Designing a minibinder against a Streptomycetaceae cupin

The starting design is an 86-residue helical minibinder that lays its first and third helices against the target, a cupin from Streptomycetaceae. Nothing here is measured in a lab: the structures and the effect of every swap are computed predictions.

Target sequence: MKESDMAARTYGTKEANWQQFADTRIYIGDLADDGVPKSMGAGFACLHPGDVMEWVPSYDEFIVVLTGRFAVDFEGGSVSAGPHEMVWVEQGEPVAFRADGEKVLIAFGTNPPWQTTPETRASAGMFRPLSASPVD

Starting design: NENYPKLSPEETEELSKKVFRLARKGVKKAKKFQKSGDGEEKRELRKEIKKIMRELKEILAILTANGLPSKANFVAQLYVLAGVMT

Backbone model:
């Protein structure tokens, strides 16, 4: 059976397409590109205390905390999550993503794929590719 | 750097709160624009959205001059989304 014909595949942080956001220690690793078009975006992210990613997602996003603590700030409030917890971010909600007091590793999914949305395409210049995983 | 104010940390925080407020207001109006079937309502929403975008454009220039690229990027995203949605 060829890999392109398989019903499922494993994706890890080692193979992810890691990029650095601006000058920060925020790293986003989209799942490795296997050439199969997908209806959702997915990946991993690593954030460090003191760094902030302000963003306006025009996509729905779920976030699963793998290690550490993650926070999302928005107009009028903030939420924080640790391992075994998820955060759901509604499309069109301006937010700030942060590590909450300690380094955090998350996994995320988006609908549609976040790299295809106008705001993300407009921000392409904010990302710098990495040659190796920042979490392995 | 040349003709824009230098921001203190406190002023930066105040400006950030204003951006979030404008962002929420702008996105709400843009969503209402997309759902509207009334030409007069759409024209009024577009005018209101343009006022918000002008304010954001001024803020973008200040943030850029102050070396705050992450915050400037955020404002630029709002500007782009408003244009696409209306």
């Amino acid at each position: 059976m060829k890999e392109s014909d398989m019903a499922a595949r494993t994706y890890g942080t080692k193979e992810a397409n890691w990029q650095q956001f601006a000058d920060t220690r925020i790293y986003i690793g989209d799942l490795a590109d296997d050439g199969v078009p997908k209806s959702m975006g997915a990946g991993f992210a690593c954030l460090h205390p003191g760094d902030v990613m302000e963003w306006v997602p025009s996509y729905d996003e779920f976030i699963v905390v793998l290690t550490g603590r993650f926070a999302v700030d928005f107009e009028g409030g903030s939420v924080s999550a640790g391992p075994h917890e998820m955060v759901w971010v509604e499309q069109g909600e301006p937010v700030a993503f942060r590590a909450d007091g300690e380094k955090v590793l998350i996994a995320f999914g988006t609908n549609p794929p976040w790299q295809t949305t106008p705001e993300t395409r407009a921000s392409a210049g904010m990302f710098r590719p990495l040659s190796a995983s920042p979490v392995d | 750097n040349e003709n824009y104010p230098k921001l203190s940390p406190e002023e930066t925080e105040e400006l950030s709160k204003k951006v979030f407020r404008l962002a929420r207001k702008g996105v709400k109006k843009a969503k209402k624009f997309q759902k509207s079937g009334d030409g007069e309502e759409k024209r009024e929403l577009r005018k209101e959205i343009k006022k918000i975008m002008r304010e954001l454009k001024e803020i973008l220039a200040i943030l850029t001059a102050n070396g705050l690229p992450s915050k400037a990027n955020f404002v630029a995203q709002l500007y782009v989304l408003a244009g696409v949605m209306t």

Along the binder's first helix, Phe20, Ala23, Arg24 and Val27 cover the target's Phe74, Glu75, Gly92, Pro94 and Val95. The third helix runs from Ser70 to Val84, meeting the target's Phe21, its Glu54 to Val56 stretch and a helix spanning Pro118 to Met126. Each variant is made from the best design so far, called the working design, and compared with it. Residues belong to the binder unless identified as the target's.

What does Lys29Leu do at a first-helix position with no steady target contact?

Result: The variant outperforms the starting design in silico and becomes the working design. Leu29 has no steady contact either, though Arg21 now meets the target's Glu75. Any benefit is probably indirect, perhaps from leucine steadying the helix.

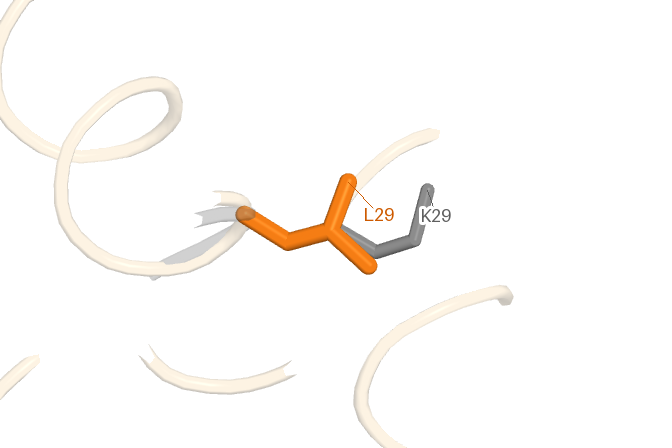
Lys29Leu, with the old side chain in gray and the new one in orange; target residues, blue in these close-ups, are too distant to appear. Dashes in these pictures mark polar contacts in a single prediction; only those that persist from model to model count as bonds in the text.

How does Tyr79Leu fare, given that this third-helix tyrosine has no lasting contact with the target?

Result: Predicted affinity is higher, and the swap is kept. Leu79 also stays off the target, but the first helix's contacts shift. Val27 reaches the target's Pro94, and Lys31 trades a hydrogen bond to the backbone of the target's Gln91 for a salt bridge with its Glu93. Leucine may change how the helices sit together.

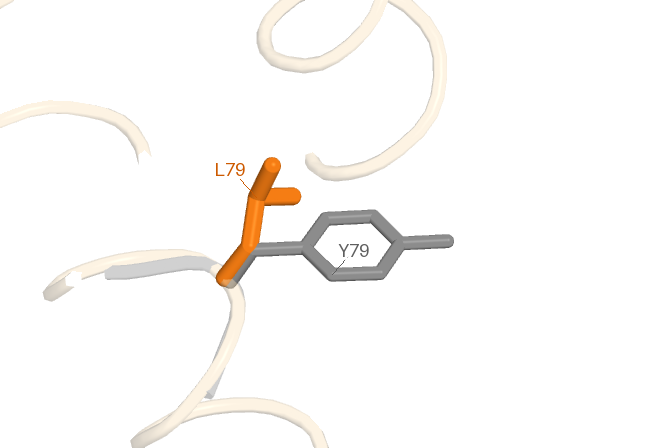
Tyr79Leu, with no target residue near enough to draw.

What happens with Arg21Lys, where the first-helix arginine only grazes the target's Glu75?

Result: The variant scores about level with the working design and is not kept. Lysine brushes the same glutamate with the same charge, so little seems to change.

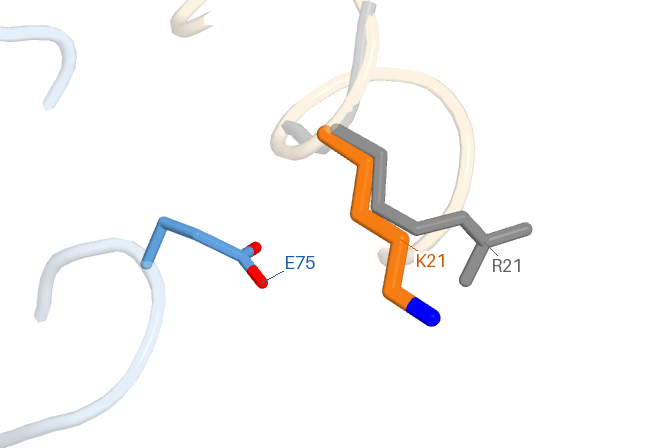
Arg21Lys beside the target's Glu75.

What is the effect of Ala82Gly, at a third-helix site that makes no regular target contact?

Result: The predicted effect is neutral, and Ala82 stays. Gly82 is likewise clear of the target. Glycine tends to loosen helices, but no cost shows here, near the end of the chain.

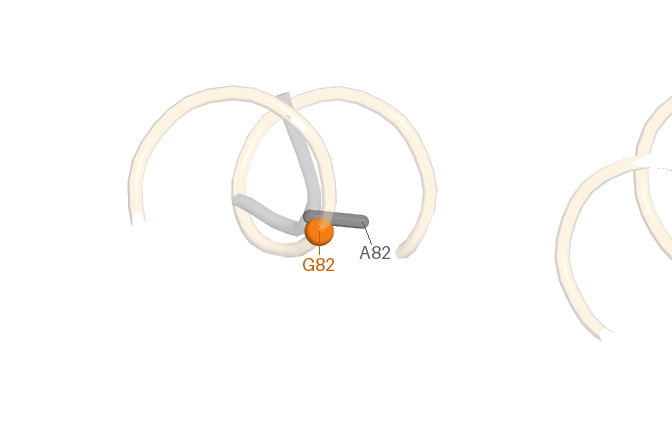
Ala82Gly, with no target residue within drawing range.

What comes of Phe74Trp, which enlarges a third-helix ring lying against the target's Glu54, Trp55, Val56 and Pro94?

Result: This variant is expected to be a much weaker binder and is set aside. Trp74 keeps the target's Glu54 and Trp55 but loses its Val56 and Pro94, and Phe20 also leaves that proline. In these surroundings, the larger ring seems unable to settle without disturbing the shared hydrophobic patch.

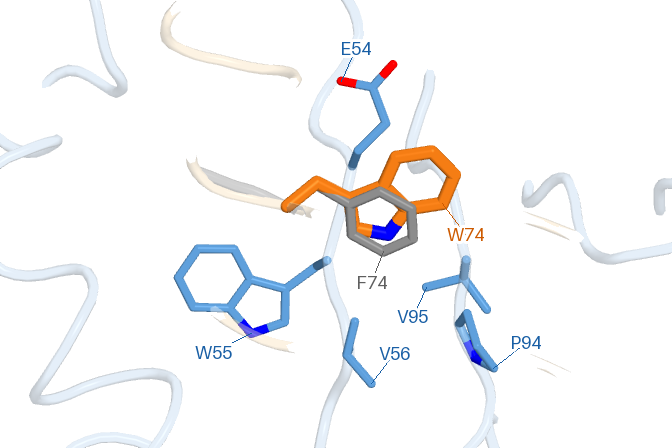
Phe74Trp among the target's Glu54, Trp55, Val56, Pro94 and Val95.

How does Asn73Gln compare, lengthening a third-helix side chain that hydrogen-bonds to the target's Ser123 and touches its Met126?

Result: It scores far below the working design, so Asn73 stays. Gln73 retains both partners, but the binder's Phe74 loses the target's Pro94, and Gln77 loses its hydrogen bond to the backbone of the target's Glu119. The extra methylene may nudge the helix out of position.

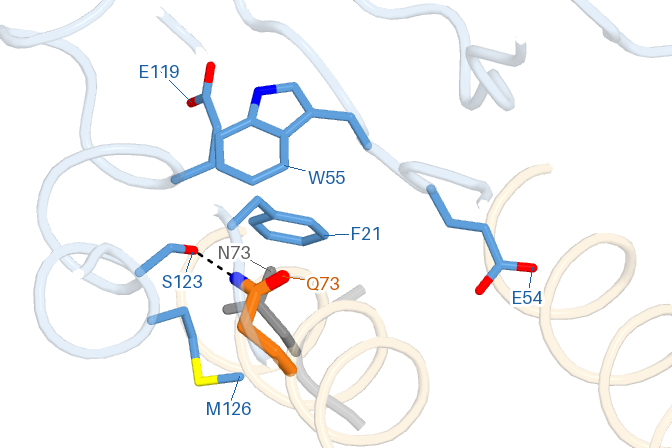
Asn73Gln with nearby target residues, including Ser123 and Met126.

What follows from Leu81Thr, where the third-helix leucine rests against the target's Val56 and Glu119?

Result: Predicted affinity is essentially unchanged, and the swap is not adopted. The smaller, more polar threonine still touches the target's Val56, while both it and Gln77 lose contact with the target's Glu119. Position 81 apparently has some tolerance for a shorter side chain.

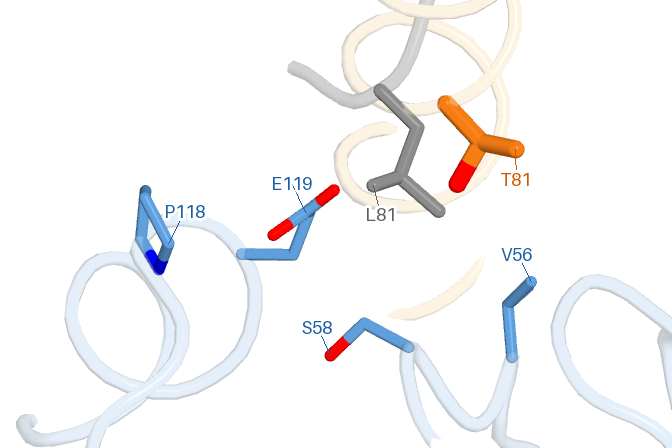
Leu81Thr near the target's Val56, Ser58, Pro118 and Glu119.

What does Phe74Gly do, removing the ring that contacts the target's Glu54, Trp55, Val56 and Pro94?

Result: The predicted effect is strongly negative, and the variant is dropped. The model cannot place this binder reliably, so there are no contacts to read. Glycine probably both empties a central hydrophobic site and loosens the helix.

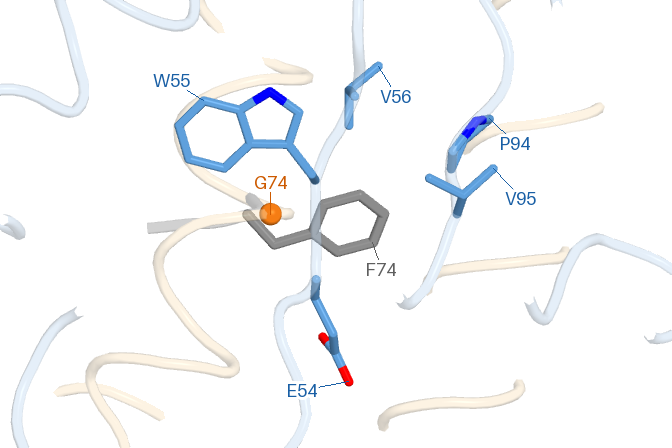
Phe74Gly and the target's Glu54, Trp55, Val56, Pro94 and Val95.

How does Lys71Ala fare, given that this third-helix lysine forms a salt bridge with the target's Glu54?

Result: The variant underperforms in silico and is not kept. Ala71 hardly reaches the glutamate and has no charge to offer it, so the missing salt bridge is the likely cause.

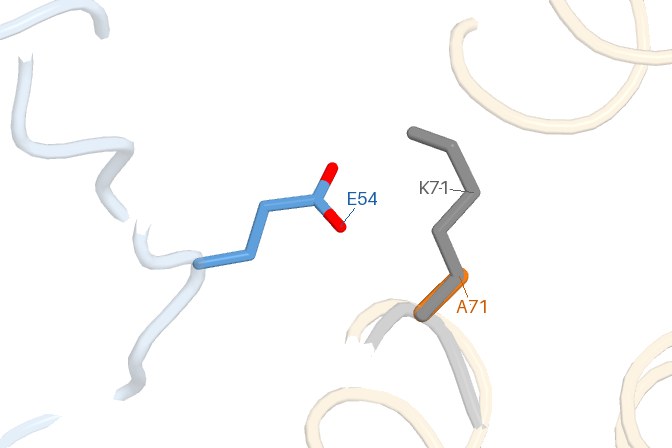
Lys71Ala opposite the target's Glu54.

How does Lys71Arg fare at that same salt bridge with the target's Glu54?

Result: It scores about the same as the working design, which keeps its lysine. Arg71 preserves the bridge, and Ser16 adds a hydrogen bond to the same glutamate. Taken with the alanine variant, this suggests that a long, positive side chain matters more than which one it is.

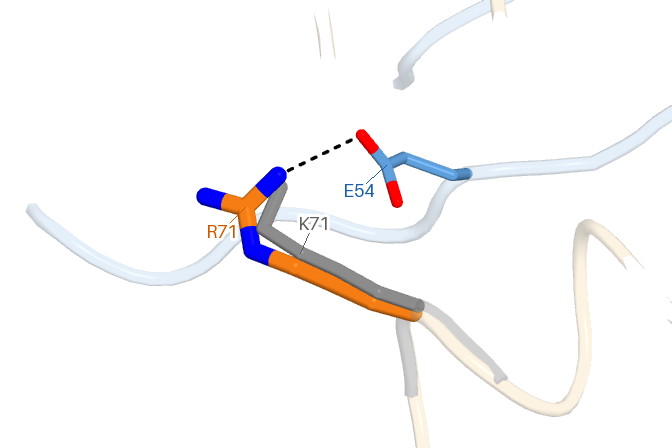
Lys71Arg opposite the target's Glu54.

What happens when Lys31Ile, Lys71Gly and Leu81Val come together? The lysines form salt bridges with the target's Glu93 and Glu54, respectively, and the leucine touches its Val56 and Glu119.

Result: Predicted affinity is much lower, and none of the swaps is kept. No trustworthy binding arrangement emerges. Removing both charge pairs while putting glycine in a helix is a plausible cause, but the swaps' shares cannot be separated.

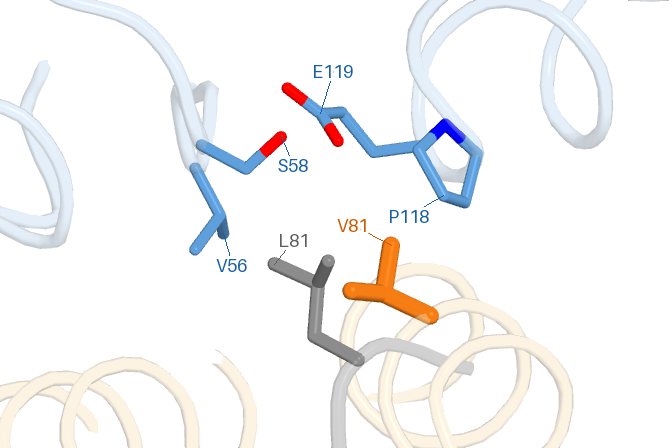
Leu81Val, one of this variant's swaps, near the target's Val56, Ser58, Pro118 and Glu119.

What about Lys71Arg, Asn73Ser and Leu78Tyr, all on the third helix? Lys71 pairs with the target's Glu54, Asn73 meets its Ser123 and Met126, and Leu78 touches its Val56.

Result: The combination falls far below the working design in silico and is discarded. Its position on the target is too uncertain to interpret. Since Lys71Arg alone is neutral, suspicion falls on serine's shorter reach, tyrosine's bulk, or both.

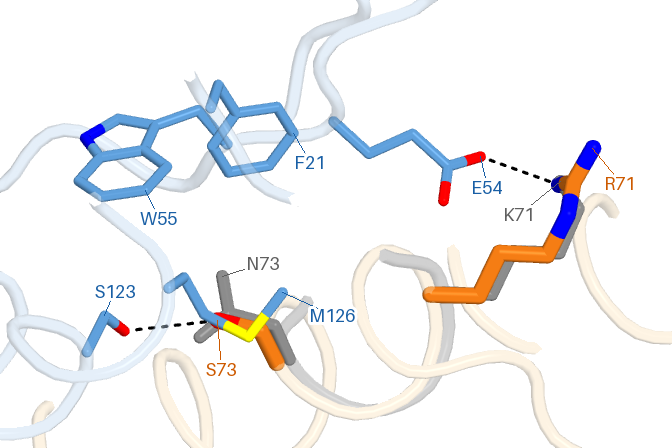
Asn73Ser and Lys71Arg with the target's Phe21, Glu54, Trp55, Ser123 and Met126.

What does Leu78Val do, shortening a side chain that lies against the target's Val56?

Result: The variant is expected to be a stronger binder and becomes the working design. Val78 holds the same contact. Meanwhile, Arg24 reaches the target's Pro94 as Val27 leaves it, and Lys31 switches from the target's Glu93 back to the backbone of its Gln91. A compact side chain may let the first helix seat more comfortably.

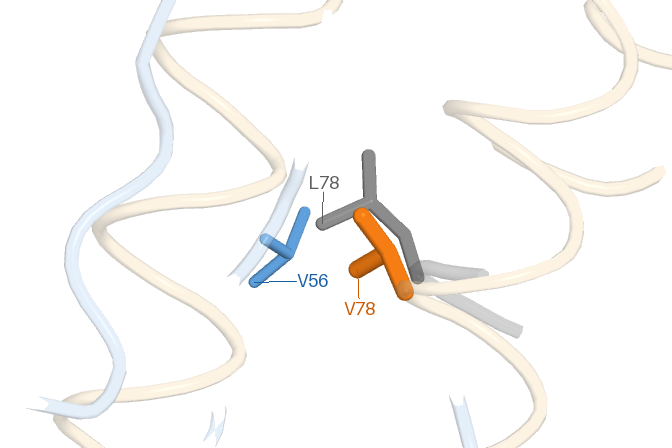
Leu78Val next to the target's Val56.

How do Arg54Ala, Leu63Tyr and Phe74Trp work in combination? The first two change second-helix residues with no steady target contact, while the binder's Phe74 touches the target's Glu54, Trp55, Val56 and Pro94.

Result: The predicted effect is positive, and all three swaps are carried forward. Ala54 and Tyr63 remain off the target. Trp74 meets the target's Glu54, Trp55 and Pro94 and hydrogen-bonds to the backbone of that Trp55, something phenylalanine's ring cannot do. Phe20 gains the target's Asp73, Phe74 and Glu75, while Val78 loses its contact with the target's Val56.

Phe74Trp alone scores far lower in the earlier design, so context evidently matters. Val78 or the second-helix swaps may make room for the ring, but no single swap can take the credit.

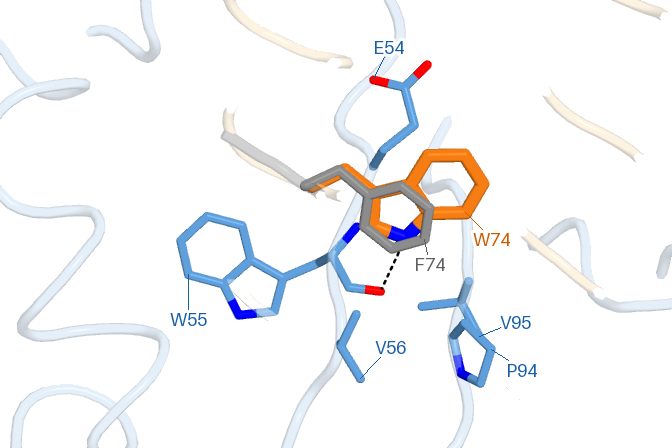
Phe74Trp, one of this variant's swaps, among the target's Glu54, Trp55, Val56, Pro94 and Val95.

What comes of Phe20Tyr, Trp74Tyr and Leu81His? Phe20 covers the target's Asp73 to Glu75, Pro94 and Val95. Trp74 holds the target's Glu54, Trp55 and Pro94, and Leu81 touches its Val56, Ser58 and Glu119.

Result: This variant underperforms by a wide margin in silico and is set aside. Tyr20 makes only glancing contacts, Tyr74 stays in the site without the backbone hydrogen bond, and His81 hydrogen-bonds to the target's Glu119 but leaves its Val56 and Ser58. More polar rings may suit these surfaces poorly, though no one swap is isolated.

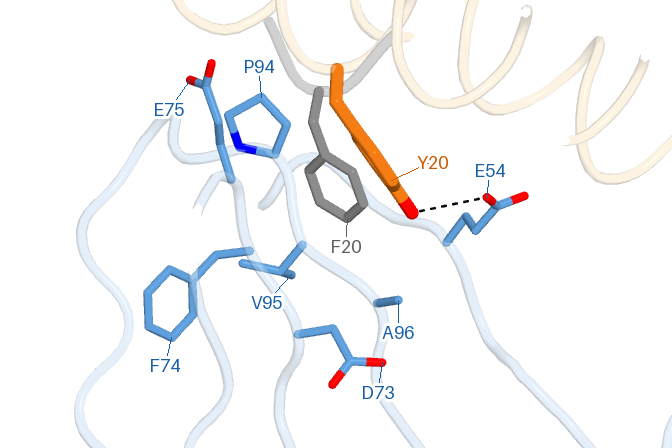
Phe20Tyr, one of this variant's swaps, with target residues including Phe74, Glu75, Pro94 and Val95.

What is the effect of Ser70Lys, Gln77Leu and Leu81Val on the third helix? Ser70 touches the target's Phe21, and Leu81 its Val56, Ser58 and Glu119. Gln77 rests on the target's Trp55 and hydrogen-bonds to its Ser123 and the backbones of its Val56 and Glu119.

Result: The trio is expected to be a far weaker binder and is not kept. Lys70 gains contacts, including the target's Ala22, Thr24 and Met126, while Val81 loses the target's Val56. Leu77 occupies glutamine's place, but its side chain cannot hydrogen-bond. Leaving those polar groups unpartnered is a likely cost, although the other swaps may contribute.

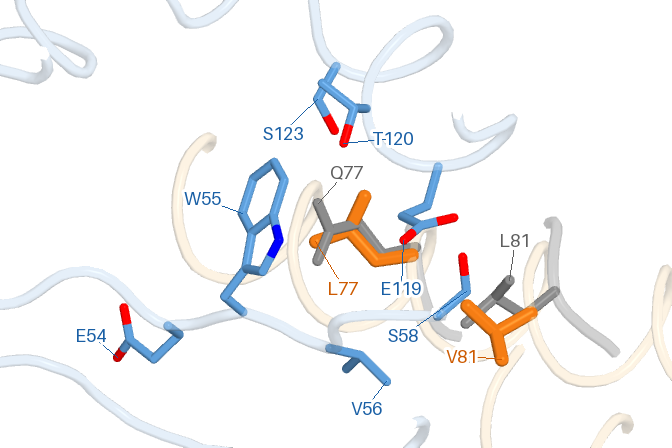
Gln77Leu and Leu81Val with target residues including Trp55, Val56, Ser58, Glu119 and Ser123.

What does Leu81Tyr do alone, replacing the leucine that meets the target's Val56, Ser58 and Glu119?

Result: Predicted affinity is lower, so Leu81 stays. Tyr81 keeps the target's Glu119 but turns from its Val56 and Ser58 toward its Gly92 and Gln91, hydrogen-bonding to the latter. Lys31 loses a hydrogen bond to that glutamine, and Trp74 loses its bond to the target's Trp55 backbone. The ring seems too bulky to fit without disturbing existing contacts.

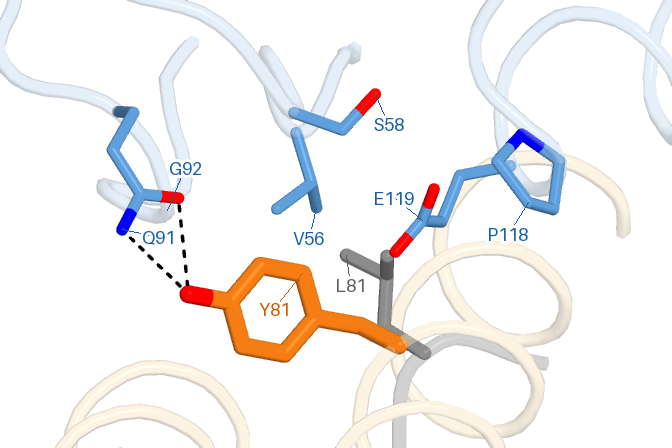
Leu81Tyr with target residues including Val56, Ser58, Gln91, Gly92 and Glu119.

How do Phe20Tyr, Lys31Arg and Gln77Lys fare together? Phe20 lies on the target's patch around Phe74 and Pro94, Lys31 hydrogen-bonds to its Gln91, and Gln77 links its Val56, Glu119 and Ser123.

Result: The variant scores far below the working design and is dropped. Tyr20 retains phenylalanine's contacts this time, and Arg31 keeps only the backbone bond to the target's Gln91. Lys77 touches just the target's Trp55, with glutamine's hydrogen bonds gone. That loss is the likeliest explanation, though it is not tested alone.

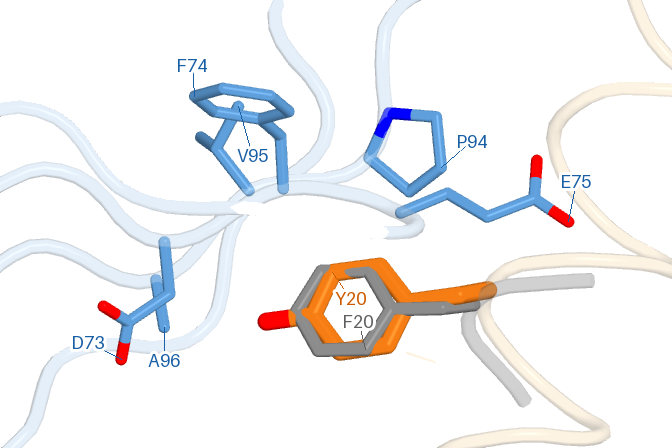
Phe20Tyr, one of this variant's swaps, with the target's Asp73, Phe74, Glu75, Pro94, Val95 and Ala96.

The best design overall carries Lys29Leu, Arg54Ala, Leu63Tyr, Phe74Trp, Leu78Val and Tyr79Leu. Its interface is modelled with confidence, and its predicted affinity is far higher than the starting design's.

Final design: NENYPKLSPEETEELSKKVFRLARKGVKLAKKFQKSGDGEEKRELRKEIKKIMAELKEILAIYTANGLPSKANWVAQVLVLAGVMT

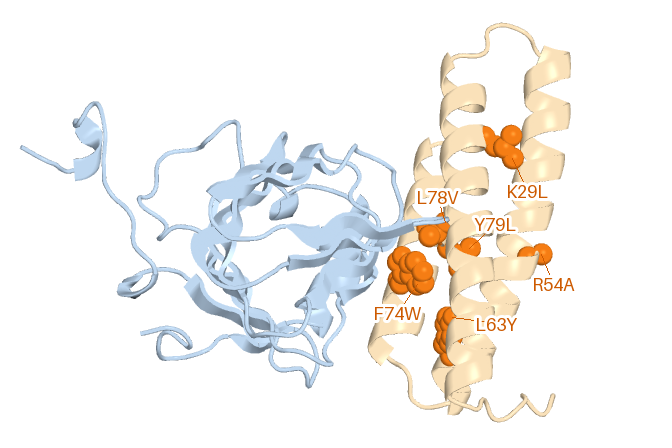
The final complex, with the target in pale blue, the binder in pale orange and side chains that differ from the start as orange spheres.

For this target, the predictions favor aromatic rings at binder positions 20 and 74, around the target's Pro94 and Trp55. Phenylalanine suits position 20. Phenylalanine or tryptophan can serve at 74, but tryptophan is favored only alongside Val78, Ala54 and Tyr63. Nearby, modest side chains do best: valine at 78, and leucine or threonine at 81.

The predictions also favor a well-matched polar set. That means asparagine at 73 for the target's Ser123, lysine or arginine at 71 for its Glu54, and probably glutamine at 77 to link its Val56, Glu119 and Ser123. In the final model, Arg24 pairs with the target's Glu75 and Glu93, and Lys31 bonds to its Gln91. Leucines at 29 and 79 appear to help from outside the interface.

The swaps to avoid, by these predictions, are glycine at 74, glutamine at 73, alanine at 71 and tyrosine at 81. Tyrosine at 20 or 78 and replacements for Gln77 also warrant caution, though the evidence against them comes only from combined swaps.